# Fitting a nanobody to an archaeal acyl carrier protein

A lone tryptophan, the only one in this archaeal acyl carrier protein, sat in a loop at the site targeted by a nanobody (VHH). All effects on binding described here were estimated from computed structures, and none was tested experimentally.

Target sequence: MTLDEEFKKQTVQLIEQTLELYKSAGVSPRIGEVWDVKNIGDFLCGFFVGEMVGSALSAFQVYHHREPTADEHMEIVNLVENYSKLIQEFFAKFN

Starting nanobody: QVQLVESGGGLAKPGGSLRLSCVATGTISSYLIVGWYRQAPGKDRELVAEIIRRFFVKYADSVKGRFTISRDDAKNAVYLQMSDLKSEDTAVYYCNIARPRDVFNLRDTDGYWGQGTRVTVSS

Predicted starting complex, target first:
Amino acid sequence: MTLDEEFKKQTVQLIEQTLELYKSAGVSPRIGEVWDVKNIGDFLCGFFVGEMVGSALSAFQVYHHREPTADEHMEIVNLVENYSKLIQEFFAKFN
Amino acid sequence: QVQLVESGGGLAKPGGSLRLSCVATGTISSYLIVGWYRQAPGKDRELVAEIIRRFFVKYADSVKGRFTISRDDAKNAVYLQMSDLKSEDTAVYYCNIARPRDVFNLRDTDGYWGQGTRVTVSS
């Protein structure tokens, strides 16, 4: 089983829209209240990757009314990872 | 249904401080976007400050360094600490909370607004 093309397109759009939402944003001091983070850009990058994978997995269940297969789950992870350079470059500004 | 009640507005002198509070009648932890907006007489409502997905904050350029937004989910509250107030800050201030209704459509939000609290800065 493979992800359909519309689902892939929506996932890519989610990545782009979420980065646009964070454009011109600063970092909340709340991070230092909860987390002891040495590299803030790397932390936010990891948080963002997890957020995108989690959002896509959640949307899969809503749209298909079933859990994704292991192959579909990995396709979602790979789809997000295909944008790794864009994502890392975006969050590098917080380092 | 959630209702938002703002408080803390009032009269201040230039250079003064006010703290706005916005308390919800229900749980706000699922509302990923919280913010303060303001509307001066004869002007459009404008964003003052917002917290996005817990770790990101935005401020209008006119308030950067003077205002601080925060949220306290345990108290179902959003705050705006206002310092070094200027006459240009005179407006009705509105609290807003929002979350996307659909994961893939961040612009289609389910959210609420308060009734507003008036802030007047004059000498």

Numbering ran sequentially along each chain rather than by an antibody scheme, and every replacement was in the nanobody. Its CDR2 loop lay against target Trp35, Tyr22, Leu44 and Phe47, while CDR3 covered a helical surface around target Leu14 and Ala59. Each mutant was built from and compared with the template, meaning the best design so far.

## CDR3 and the helical surface

The replacement p.Leu106Phe was predicted to weaken binding. In CDR3, Leu106 had rested against target Leu14, Gln17 and Thr18. The mutant could not be placed reliably on the target, so its contacts were unknown, but a rigid ring may have fitted this helix less well than a branched side chain.

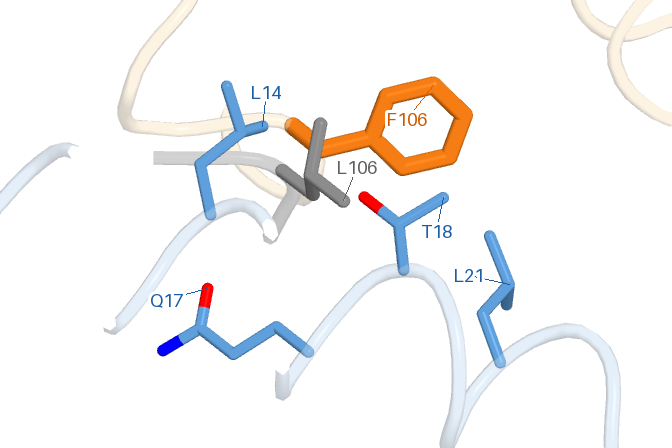
The p.Leu106Phe site beside target Leu14, Gln17 and Thr18, with the old side chain gray, the new one orange and target residues blue. Throughout, dashed lines are the polar contacts of just the one model drawn; the discussion ignores those that don't recur across predictions.

Together, p.Phe104Leu and p.Asn105Asp were predicted to weaken binding greatly. Nanobody Phe104 had spanned target Phe7, Gln10, Thr11, Leu14, Ala59 and Tyr63, whereas its neighbor Asn105 had no lasting contact. No dependable pose emerged. Leucine plausibly covered too little of that broad patch, although the two replacements were not separated.

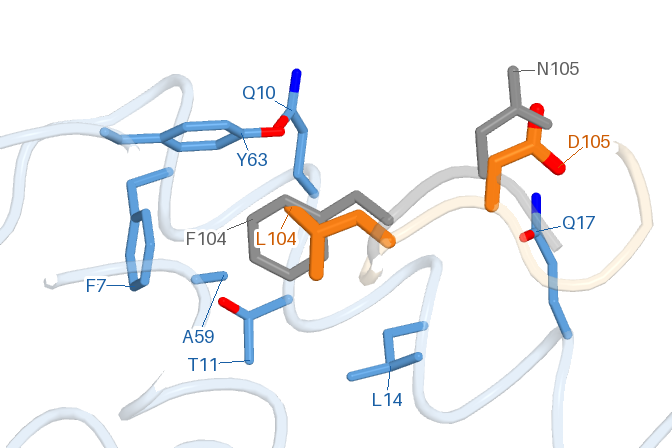
The p.Phe104Leu and p.Asn105Asp replacements near target Phe7, Leu14, Gln17 and Tyr63.

Predicted binding also weakened sharply with p.Val57Leu and p.Phe104Thr. In CDR2, Val57 had touched target Gly26 and Ser28, sharing a backbone hydrogen bond with the glycine. The new arrangement was uncertain, but small, polar threonine seemed a poor substitute for the CDR3 ring.

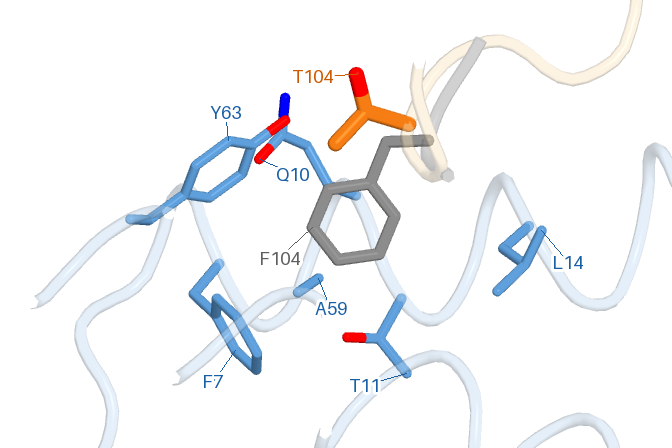
The p.Phe104Thr replacement laid onto the template's pose, near target Phe7, Leu14 and Ala59.

A mutant combining p.Phe55Asn, p.Phe56Thr and p.Leu106Ile was predicted to bind far more weakly. In CDR2, Phe55 had nestled among target Ile31, Trp35, Phe43, Leu44 and Phe47, and Phe56 among target Tyr22, Ala25, Leu44, Phe91 and Phe94. Exchanging both rings for polar groups probably sacrificed much hydrophobic burial. No reliable pose was found, and isoleucine's part remained unknown.

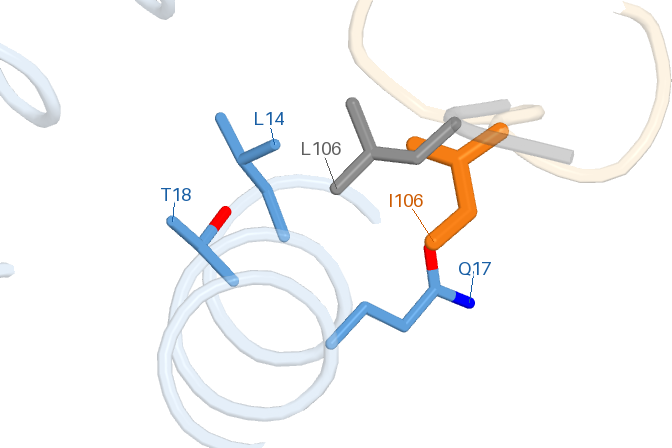
The p.Leu106Ile replacement laid onto the template's pose, beside target Leu14, Gln17 and Thr18.

## Charged and nonpolar contacts across CDR2 and CDR3

The combination of p.Arg54Leu, p.Asn105Asp and p.Arg107Lys was predicted to strengthen binding, and this mutant replaced the starting design as the template. Nanobody Arg54 had held a positive charge near target Arg30, whereas Leu54 leaned on target Phe47. The neighboring Phe55 and Phe56 gained contacts with target Arg30 and Phe47, respectively. In CDR3, Asp105 only grazed target Gln17, and position 107 still had no steady partner. Trading repulsion for nonpolar packing was the likeliest explanation, though it was not tested alone.

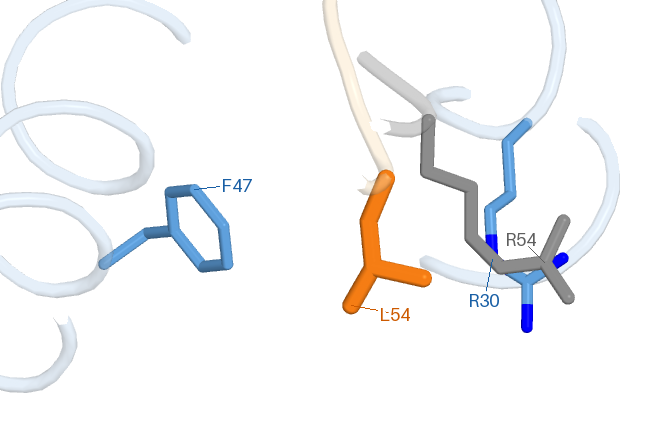
The p.Arg54Leu replacement with target Arg30 and Phe47.

Pairing p.Val103Leu with p.Phe104Leu was predicted to weaken binding severely. Nanobody Val103 had sat against target Ser55 and Ala59, next to the patch under its neighbor's ring. Adding bulk at one position while removing it from the next may have spoiled the fit, but the pose was too uncertain to tell.

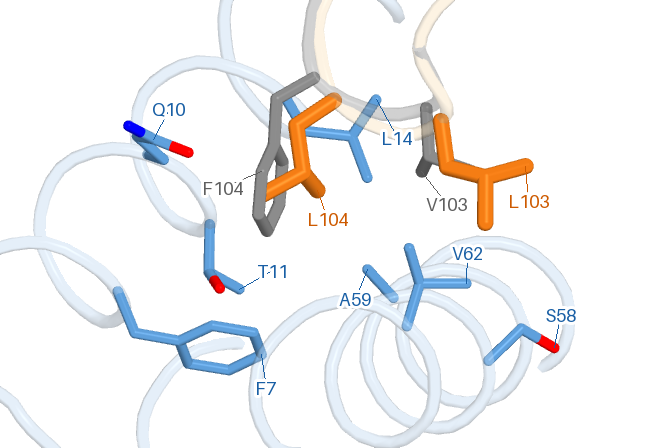
The p.Val103Leu and p.Phe104Leu replacements near target Phe7, Leu14, Ser58 and Ala59.

With p.Phe56Trp and p.Phe104Leu, modeled binding again became much weaker. These altered an aromatic contact in each of CDR2 and CDR3, and left no trustworthy pose. Loss of nanobody Phe104 was the feature shared with several earlier setbacks, so the result said little about tryptophan itself.

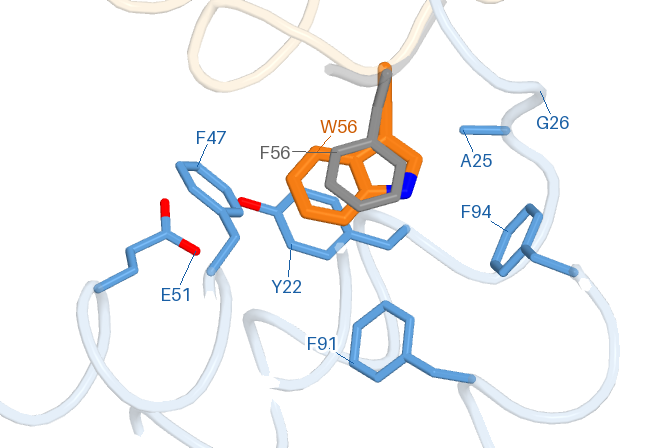
The p.Phe56Trp replacement laid onto the template's pose, among target Tyr22, Phe47, Phe91 and Phe94.

On its own, p.Asp102Asn was predicted to weaken binding. The CDR3 aspartate had hydrogen-bonded to target Tyr63, while asparagine held no steady contact. A charged carboxylate probably accepted the tyrosine's hydrogen bond better than a neutral amide. Elsewhere, nanobody Lys58 reached target Ser24, and nanobody Phe55 lost touch with target Arg30.

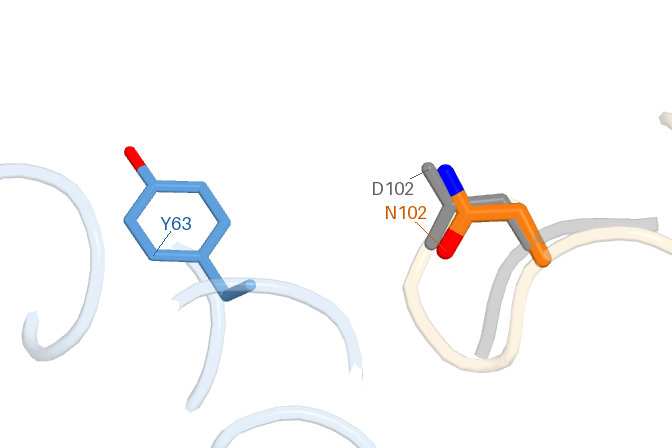
The p.Asp102Asn replacement with target Tyr63.

## The aromatic cluster around target Trp35 and Tyr22

The replacement p.Phe55Tyr was predicted to strengthen binding and was carried forward. Tyrosine preserved the ring's packing and the backbone hydrogen bond to target Ser28, while adding a hydrogen bond to target Trp35. Its hydroxyl apparently found a polar partner at the edge of a largely hydrophobic pocket.

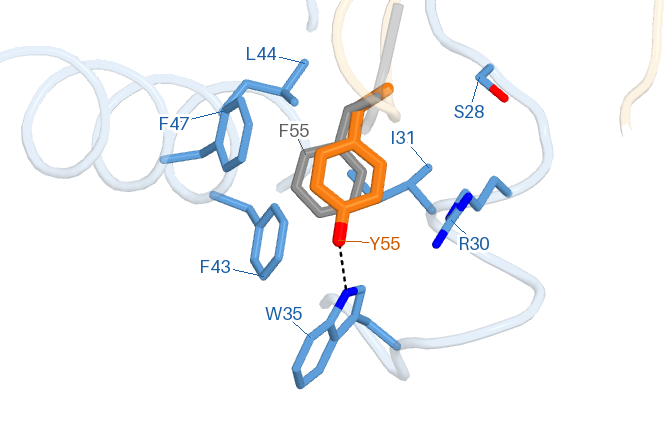
The p.Phe55Tyr replacement among target Ser28, Ile31, Trp35 and Phe47.

Introducing p.Ile33Lys with p.Phe56Trp strengthened predicted binding further, and both entered the template. The larger ring gave up target Phe47 but reached Gly26 and Val27, seemingly bridging the target's loop and helices. In CDR1, Lys33 merely brushed target Leu21, which its neighbor Leu32 now also contacted. Nanobody Arg53 exchanged its packing and its salt bridge to target Glu51 for a hydrogen bond to target Tyr22, and the backbone of nanobody Phe104 bonded to target Gln17.

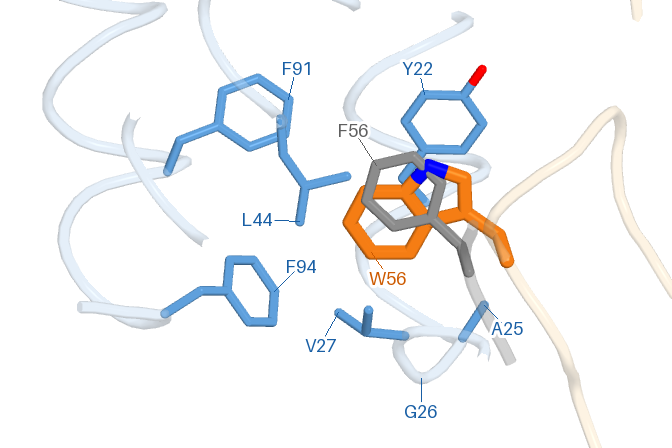
The p.Phe56Trp replacement among target Tyr22, Gly26, Val27 and Phe91.

Binding was predicted to weaken greatly with p.Arg53Thr and p.Trp56Phe. Threonine kept the hydrogen bond to target Tyr22, but the smaller ring lost target Gly26, Val27 and Phe94 while regaining Phe47. CDR3 also lost its backbone hydrogen bonds to target Gln17, suggesting that the disturbance spread beyond CDR2.

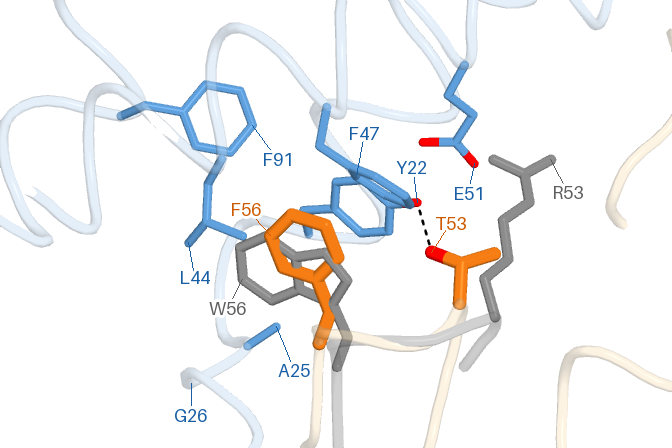
The p.Arg53Thr and p.Trp56Phe replacements near target Tyr22, Phe47 and Glu51.

## The target's Gly26 loop and its surroundings

Combining p.Leu32Trp, p.Val57Leu and p.Leu106Ser was predicted to weaken binding substantially. The CDR1 tryptophan lost the contact with target Leu21, whereas the CDR2 leucine kept valine's contacts. Serine hydrogen-bonded to target Gln17 but abandoned the packing along that helix. Nanobody Tyr31 gained a hydrogen bond to target Glu51, which apparently could not offset the lost nonpolar contact.

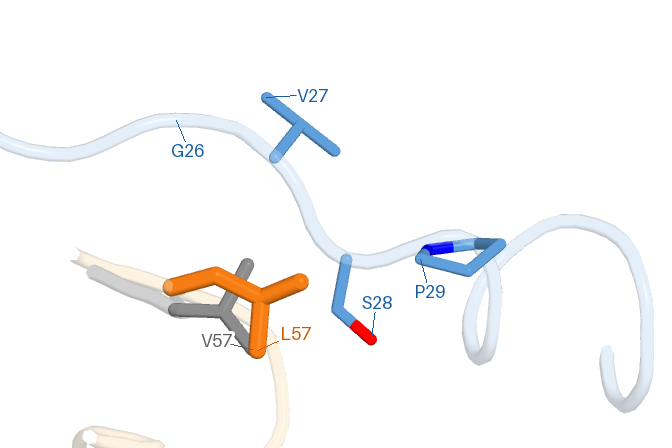
The p.Val57Leu replacement beside target Gly26, Val27, Ser28 and Pro29.

The mutant carrying p.Lys33Ser and p.Val57Thr had much weaker predicted binding. Threonine retained valine's contacts with target Gly26 and Ser28, and serine lost only a glancing touch on target Leu21. Nanobody Leu32, Ile52 and Trp56 parted from target Leu21, Tyr22 and Gly26, respectively. Contacts at the replaced positions did not explain so large an effect.

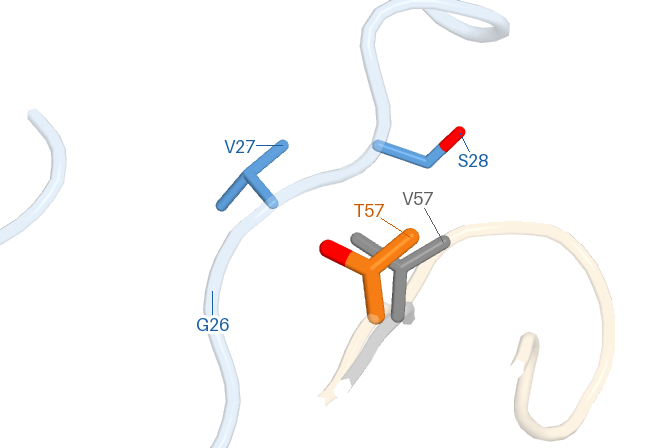
The p.Val57Thr replacement beside target Gly26, Val27 and Ser28.

By itself, p.Trp56Val was predicted to weaken binding drastically. Tryptophan had reached the target's loop as well as its Leu44, Phe91 and Phe94, but valine kept only target Tyr22, probably leaving the pocket underfilled. The salt bridge between nanobody Arg53 and target Glu51 returned without making up the loss.

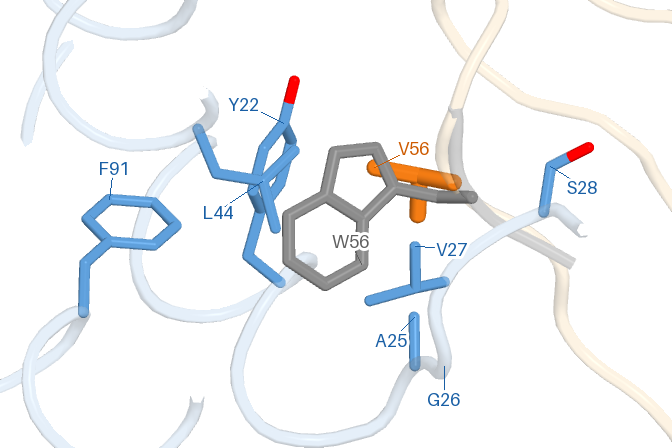
The p.Trp56Val replacement with target Tyr22, Val27, Leu44 and Phe91.

A large predicted weakening also followed p.Tyr55Val. Tyrosine had packed against target Arg30, Ile31, Leu44 and Phe47 and bonded to target Trp35. The mutant's placement was unreliable, but valine lacked both the reach and the hydroxyl that these contacts presumably required.

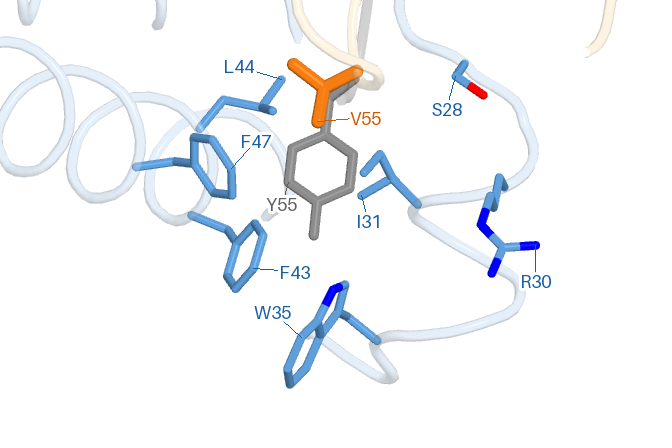
The p.Tyr55Val replacement with target Ile31, Trp35, Leu44 and Phe47.

Jointly, p.Ile52Met, p.Arg53His and p.Trp56Ser were predicted to weaken binding greatly. All three CDR2 residues had contacted target Tyr22, with the isoleucine also touching target Leu21. No credible pose remained. Losing the large ring could have been enough, judging from valine at that position, but the other replacements may have contributed.

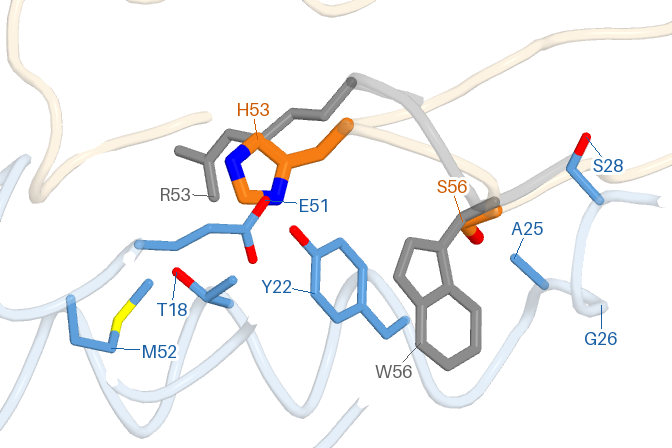
The p.Arg53His and p.Trp56Ser replacements laid onto the template's pose, near target Tyr22, Gly26 and Glu51.

The single reversion p.Trp56Phe was predicted to weaken binding. Phenylalanine kept most of the pocket but missed target Gly26 and Val27, while nanobody Arg53 recovered its salt bridge. This isolated an advantage for tryptophan, plausibly its reach to the loop. The loss was milder than when p.Arg53Thr accompanied it, suggesting that the arginine also mattered.

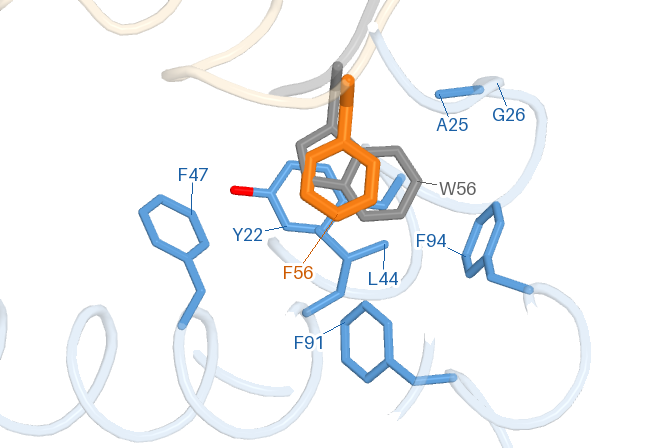
The p.Trp56Phe replacement among target Tyr22, Gly26, Phe91 and Phe94.

## The whole interface

The best design carried p.Ile33Lys, p.Arg54Leu, p.Phe55Tyr, p.Phe56Trp, p.Asn105Asp and p.Arg107Lys. It was predicted to bind far more strongly than the starting nanobody, through a confidently modeled interface.

Final nanobody: QVQLVESGGGLAKPGGSLRLSCVATGTISSYLKVGWYRQAPGKDRELVAEIIRLYWVKYADSVKGRFTISRDDAKNAVYLQMSDLKSEDTAVYYCNIARPRDVFDLKDTDGYWGQGTRVTVSS

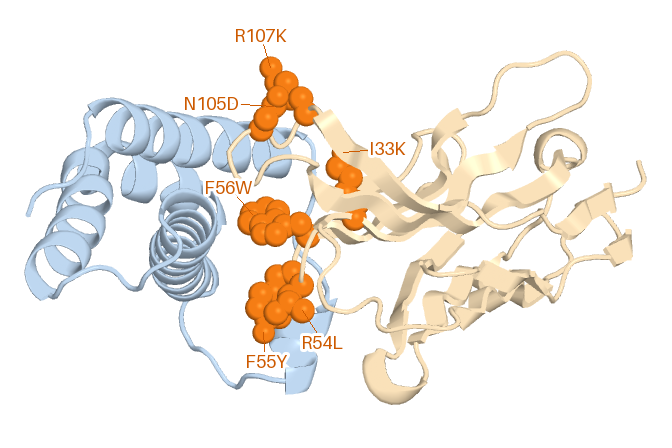
The final complex, with the target pale blue, the nanobody pale orange and side chains that differ from the start as orange spheres.

The predictions favored two aromatic anchors in CDR2: tyrosine at 55, bonding to target Trp35, and tryptophan at 56, spanning the target's loop and helices. Around them, they favored arginine at 53, valine at 57 and a nonpolar residue at 54 rather than a positive charge near target Arg30, although these preferences rested on combined replacements.

In CDR3, they favored aspartate at 102, leucine at 106 and phenylalanine at 104, which was never replaced alone but whose loss always accompanied much weaker predicted binding. The changes to avoid were shrinking the aromatic anchors, putting phenylalanine at 106, and giving up broad hydrophobic packing in return for a hydrogen bond or salt bridge.